Student: The target is a fungal CFEM domain-containing extracellular membrane protein: MKAFFVALLALPTTLAAPLASEFPMQSLECTCMNAAGETRASGICQYLGGLLNSPGEWCFRAVSWAPAMDTVFNNEKCAEMWGSEWKKGFCKPVTLCQGLGGPDYYTPC

The starting nanobody, numbered sequentially, is: QVQLQESGGGLVQAGGSLRLSCAASGTISSDDAMGWYRQAPGKEREFVATIIGSRLTFYADSVKGRFTISRDNAKNTVYLQMNSLKPEDTAVYYCAVLIPRDRLRGRFTLYWGQGTQVTVSS

A model of the two together, with the target as the first chain:
């Protein structure tokens, strides 16, 4: 029978808690879109802790304290921000890695 | 340079209400974003609400319908009305202002207040 129950296995649980952020991370990048397929997110994106991914204007969550961008770029908010011609909120997957500022800062990868 | 002073925090029973205020000193455009973030012990700082200009508002899903952000641009002051408070709302609440340095390059400076404690007892 096992004389000791793996005190080392208990330690990885404690060590894993300080490493809450895992990269690469799956996230969403979002925009408001018109009928022509043009994208608009600039200004609002940065005010909410986002940055733009190129090409076009796709807002990704750039810092850990920012909201999830799909909660921001919905149809109601897009119409409110840019008017009825821009009322379609649209999101697509983006992979994020740790940015230069540390684990709370994100960048597309 | 911007300095932020929060007030209005305190101890309140669950179901109660508090109103937070944050006065900004220094130069702020009426189009700049002012907002509220919170951090509970042992947790990451999280978004609560932001107002851009006088009327464009955004809320975390966890506070929608209970919290209302508003702004008095003449006083450079942002408010957070917190109703139907829950123990889960217990945190230090930080005022923040985001000021553009270079809109073309997307460079912004974020200013934080020192925080005000909100404690919601069950």
């Amino acid at each position: 029978m096992k004389a000791f129950f793996v005190a080392l296995l208990a330690l990885p649980t404690t060590l894993a808690a300080p490493l809450a952020s895992e990269f690469p991370m799956q996230s969403l990048e979002c925009t408001c879109m018109n009928a022509a397929g043009e994208t608009r997110a600039s200004g609002i994106c940065q005010y909410l802790g986002g940055l733009l991914n190129s090409p076009g204007e796709w807002c990704f969550r750039a810092v850990s304290w920012a909201p999830a961008m799909d909660t921001v770029f919905n149809n109601e908010k897009c119409a409110e921000m840019w008017g009825s011609e821009w009322k379609k909120g649209f999101c697509k997957p983006v992979t994020l890695c740790q940015g230069l500022g540390g684990p709370d800062y994100y960048t597309p990868c | 340079q911007v300095q932020l002073q929060e007030s209005g925090g305190g101890l309140v029973q669950a179901g109660g209400s508090l109103r937070l205020s944050c006065a900004a000193s220094g130069t702020i455009s009426s189009d700049d974003a002012m907002g509220w973030y919170r951090q509970a012990p042992g947790k990451e700082r999280e978004f609560v609400a932001t107002i851009i200009g006088s009327r464009l508002t955004f809320y975390a899903d966890s506070v929608k319908g209970r919290f209302t952000i508003s702004r008095d641009n003449a006083k450079n002051t942002v408010y957070l009305q917190m109703n139907s408070l829950k123990p889960e709302d217990t945190a230090v609440y930080y005022c923040a202002v985001l000021i553009p340095r270079d809109r073309l390059r997307g460079r912004f400076t974020l200013y934080w207040g020192q925080g005000t404690q909100v404690t919601v007892s069950s």

Tutor: Every structure and binding outcome here is a computer prediction, not a measurement.

Student: What does the first round, T57S in the binder's CDR2, do?

Tutor: It brings a large predicted loss. Serine keeps threonine's backbone hydrogen bond to target K77, while binder D32 loses its hydrogen bond to target Y47. That hardly explains so big a drop. T57 stays.

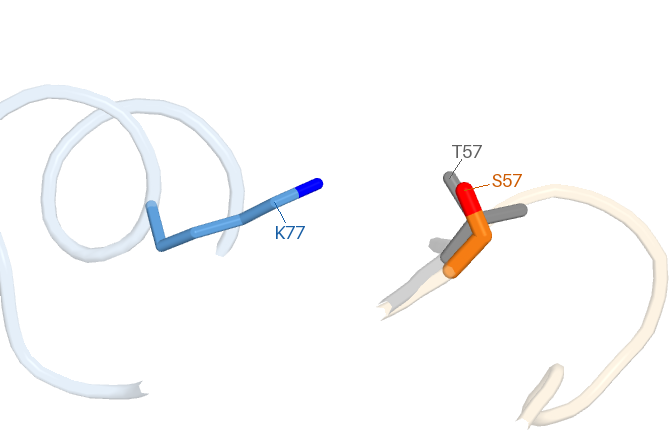
T57S beside target K77, with the old side chain gray, the new one orange and target residues blue. Only one of the repeated predictions is pictured each time, with dashes for its possible hydrogen bonds; a bond that most other predictions lack is treated as absent in the text.

Student: And A33V in CDR1 with L56N in CDR2?

Tutor: The pair is predicted to be very harmful. A33 rested against target Y47, and L56 against target E80 and M81, but the variant has no reliable placement. Crowding at 33 or lost hydrophobic contact at 56 could be responsible.

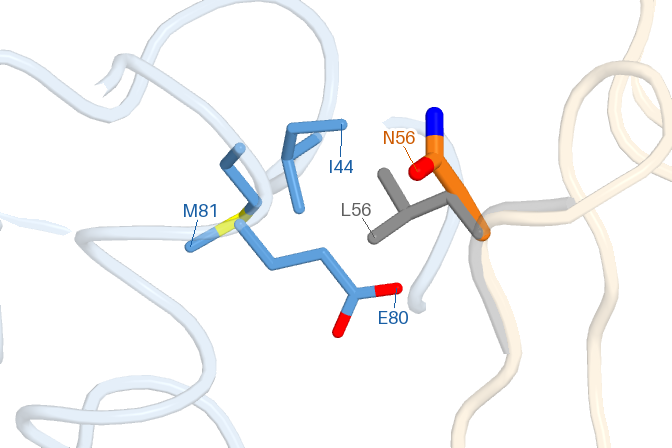
L56N overlaid on the earlier pose, with target I44, E80 and M81.

Student: How about L56F and F58Y, both in CDR2?

Tutor: That is expected to be a much weaker binder, with no dependable pose. F58 nestled among target I44, L48, V72, K77 and M81. This largely hydrophobic patch may dislike a hydroxyl, or a ring may fit poorly at 56.

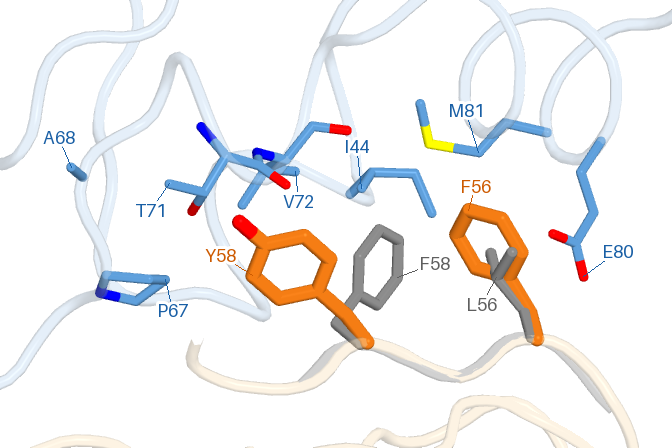
F58Y and L56F overlaid on the earlier pose, with target residues including I44, V72, E80 and M81.

Student: What about G53F in CDR2?

Tutor: It is expected to enhance affinity. Glycine made no steady contact, whereas phenylalanine lies against target Y47 and M81, probably burying more nonpolar surface. Binder F108 also reaches target W65, although D31 and D32 lose their hydrogen bonds to target Y47 and F58 leaves target M81. G53F enters the working design.

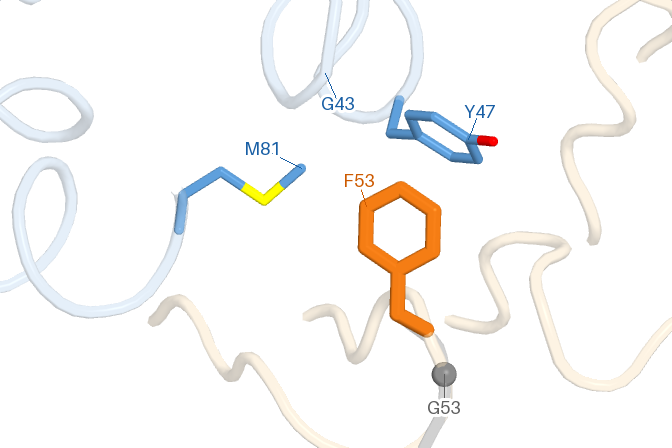
G53F with target G43, Y47 and M81.

Student: Next, G106K in CDR3?

Tutor: A predicted gain, so the working design takes it. Glycine grazed target Q46, G50 and L51, and lysine only brushes L51 and L52. The benefit may be indirect, as binder R45 now meets target W65 and F108 meets target L51.

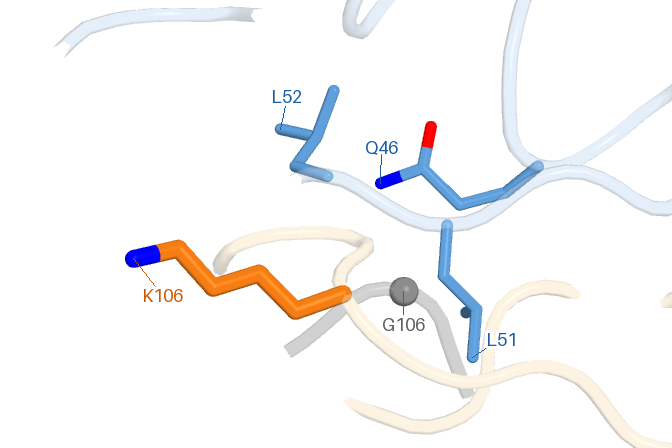
G106K with target Q46, L51 and L52.

Student: What happens with F58E?

Tutor: It is expected to reduce affinity sharply. The ring sat against target I44, L48, V72 and K77, and with glutamate no convincing pose emerges. Burying a charge among those hydrophobic residues is probably costly, even with a lysine nearby.

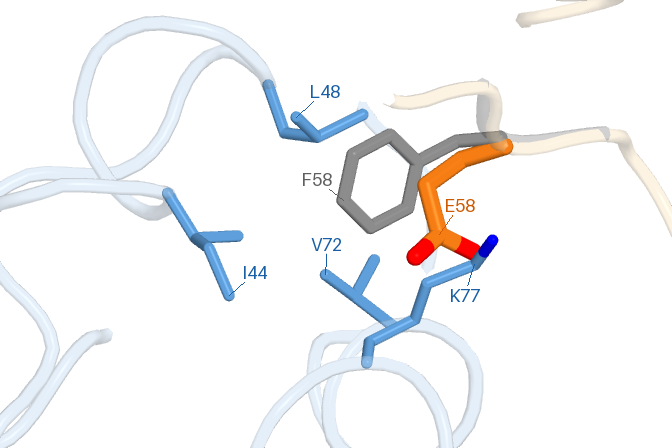
F58E overlaid on the earlier pose, with target I44, L48, V72 and K77.

Student: And F58H together with F108E in CDR3?

Tutor: The predicted loss is large, and the placement becomes uncertain. Besides F58's patch, this affects F108's contacts with target Q46, G49, L51 and V63. Both substitutions put polar groups where nonpolar rings sat, but their effects cannot be separated.

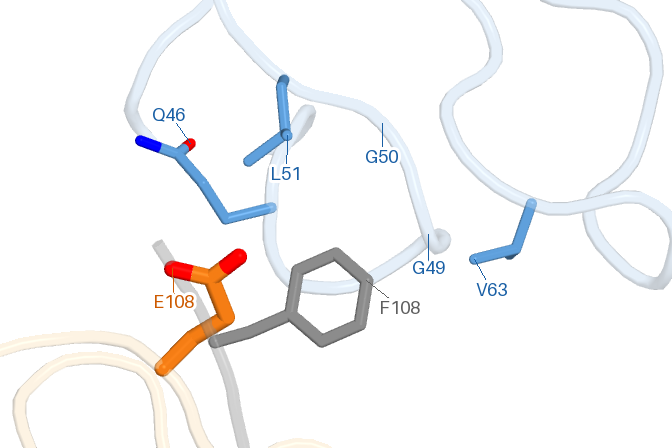
F108E overlaid on the earlier pose, with target Q46, G49, G50, L51 and V63.

Student: How does P100V in CDR3 fare?

Tutor: It is predicted to be harmless, without helping. Valine keeps proline's contact with target Y47 and adds Q46, so either compact nonpolar residue seems adequate. The working design retains proline.

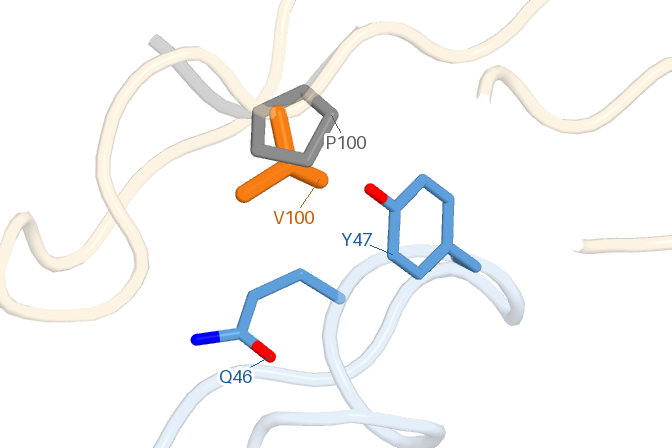
P100V with target Q46 and Y47.

Student: What about D31S in CDR1?

Tutor: Predicted affinity is essentially unchanged. Aspartate and serine both just skim target Y47, suggesting that the charge contributes little. D31 stays.

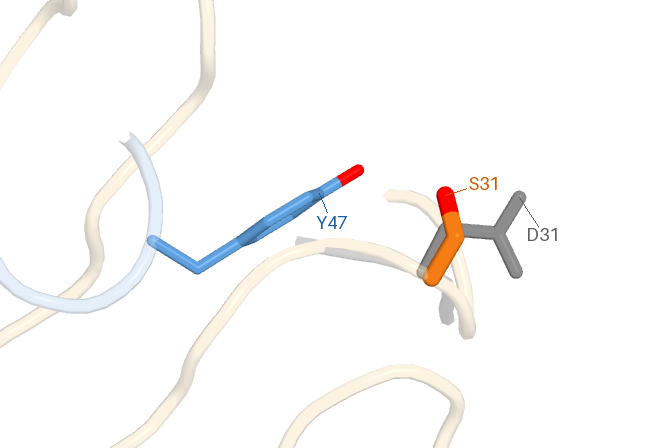
D31S beside target Y47.

Student: And D31L with F53W?

Tutor: Together they are predicted to be neutral and are not kept. Leucine gives up the faint touch on target Y47, while tryptophan retains target Y47 and M81 and adds G43. Binder D32 settles against target Y47 with a hydrogen bond, but binder E44 approaches the like-charged target D104, perhaps offsetting any benefit.

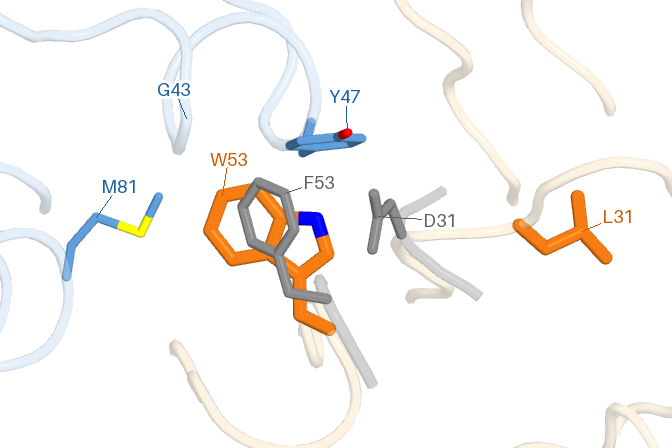
F53W and D31L with target G43, Y47 and M81.

Student: What does D32E in CDR1 do?

Tutor: It is expected to make a far weaker binder. Both acids only graze target Y47, and binder D31 even regains its backbone hydrogen bond to that residue. The contacts leave this result unexplained.

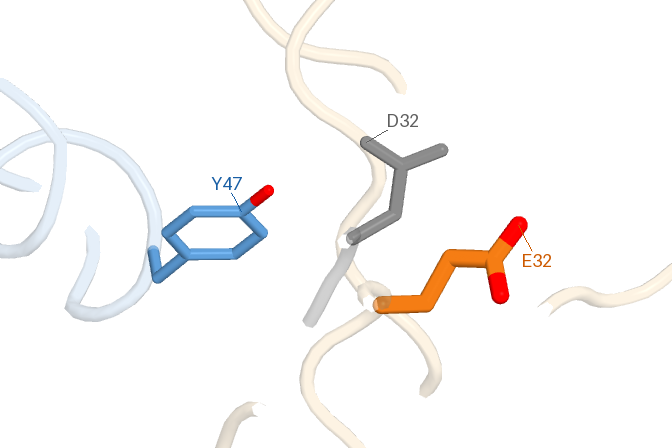
D32E beside target Y47.

Student: How about L56G?

Tutor: This is predicted to be very harmful, and no trustworthy pose remains. Glycine removes the side chain that leaned on target E80 and M81, and may also loosen the loop. Since this substitution comes alone, it shows that position 56 matters in the predictions.

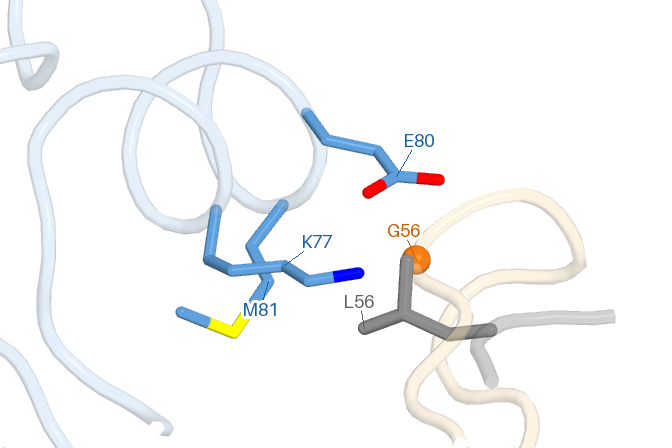
L56G overlaid on the earlier pose, with target K77, E80 and M81.

Student: And F53R with R107Y in CDR3?

Tutor: There is no clear predicted gain or loss. Arginine at 53 lets go of target Y47 and scarcely reaches M81. Tyrosine at 107 keeps a light touch on target L51 and adds one on Q46, while binder L98 picks up target L48. These shifts may cancel. The working design is unchanged.

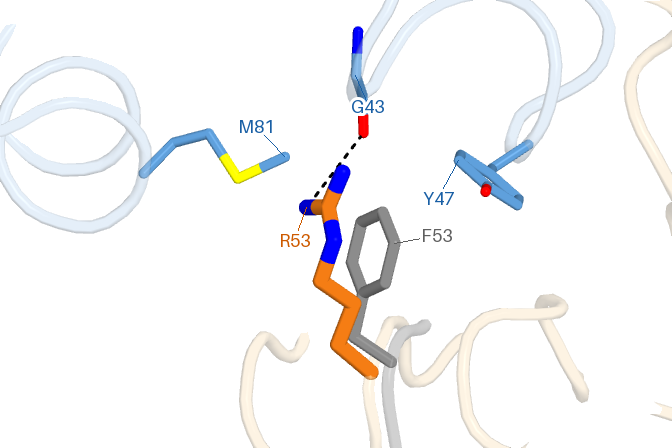
F53R with target G43, Y47 and M81.

Student: What about F108Y?

Tutor: It is expected to reduce affinity. Of phenylalanine's contacts with target Q46, G49, L51 and V63, tyrosine holds only Q46. The added hydroxyl probably suits this snug, mostly nonpolar site poorly, so F108 stays.

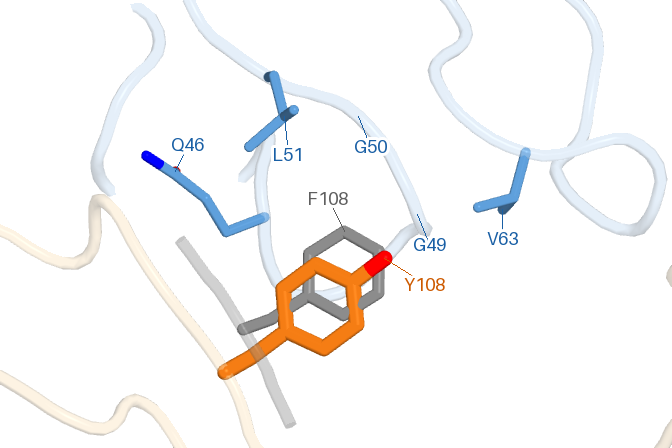
F108Y with target Q46, G49, G50, L51 and V63.

Student: And R55W in CDR2 with L110V in CDR3?

Tutor: The pair is predicted to be helpful and joins the working design. Arginine only brushed target E80, whereas tryptophan rests its broad ring against it. Valine preserves leucine's contact with target W65, and binder L98 gains target L48. Closer packing may explain the result, but neither substitution can be credited alone.

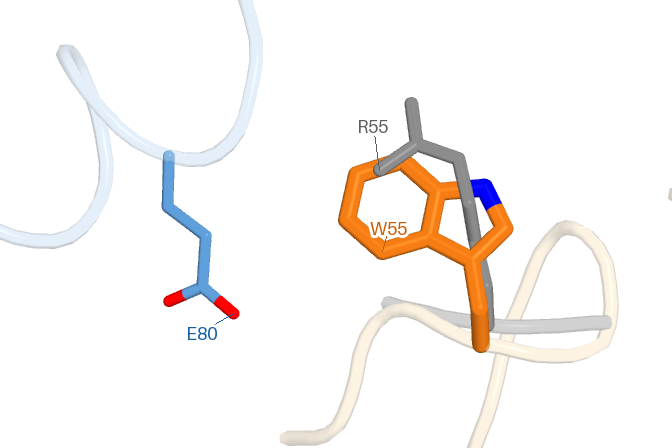
R55W beside target E80.

Student: What happens with A33W and L56V?

Tutor: They give a large predicted loss, with no credible pose. Tryptophan may be too bulky where alanine met target Y47, and valine too short to replace leucine against target E80 and M81. Either could be the cause.

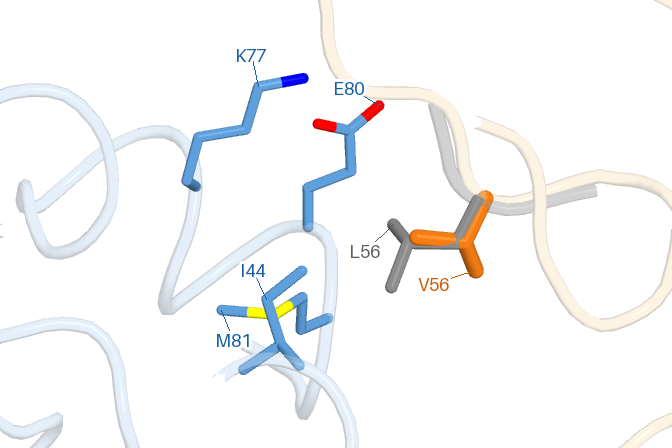
L56V overlaid on the earlier pose, with target I44, K77, E80 and M81.

Student: Which design comes out best overall?

Tutor: The one carrying G53F, R55W, G106K and L110V. It has a confidently modelled interface and is expected to be a much stronger binder than the starting nanobody.

Its sequence is: QVQLQESGGGLVQAGGSLRLSCAASGTISSDDAMGWYRQAPGKEREFVATIIFSWLTFYADSVKGRFTISRDNAKNTVYLQMNSLKPEDTAVYYCAVLIPRDRLRKRFTVYWGQGTQVTVSS

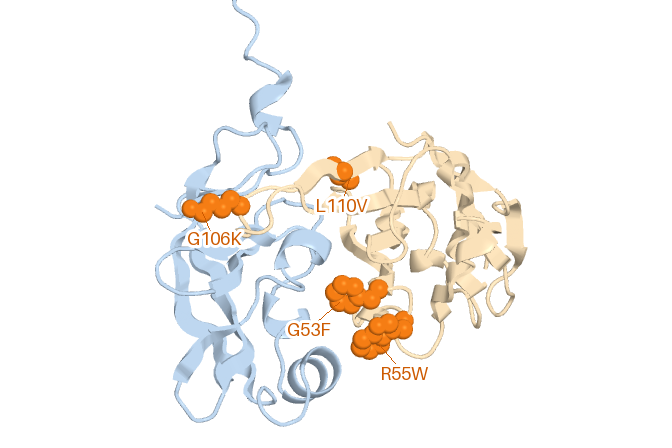
The final complex, with the target pale blue, the binder pale orange and substituted side chains as orange spheres.

Student: So what does this target want from a binder?

Tutor: The predictions favor hydrophobic and aromatic coverage. Target Y47 is surrounded by binder A33, I52, F53, L98 and P100. Target W65 meets binder Y37, R45, L98, F108, V110 and W112, and shares a backbone hydrogen bond with binder F47.

On the binder, they favor phenylalanine at 58, against target I44, L48, V72 and K77, and at 108, against target Q46, G49, L51, V63 and W65. Leucine suits 56, beside target E80 and M81, and an aromatic ring beats glycine at 53. Lysine at 106 and the W55 and V110 pair are also preferred, while 31 and 100 tolerate the changes tried.

They argue against a charge at 58, a hydroxyl on the ring at 108 and removing the side chain at 56. Enlarging A33 is suspect, though never tested alone. T57 and D32 are best kept, since even conservative substitutions there bring large predicted losses.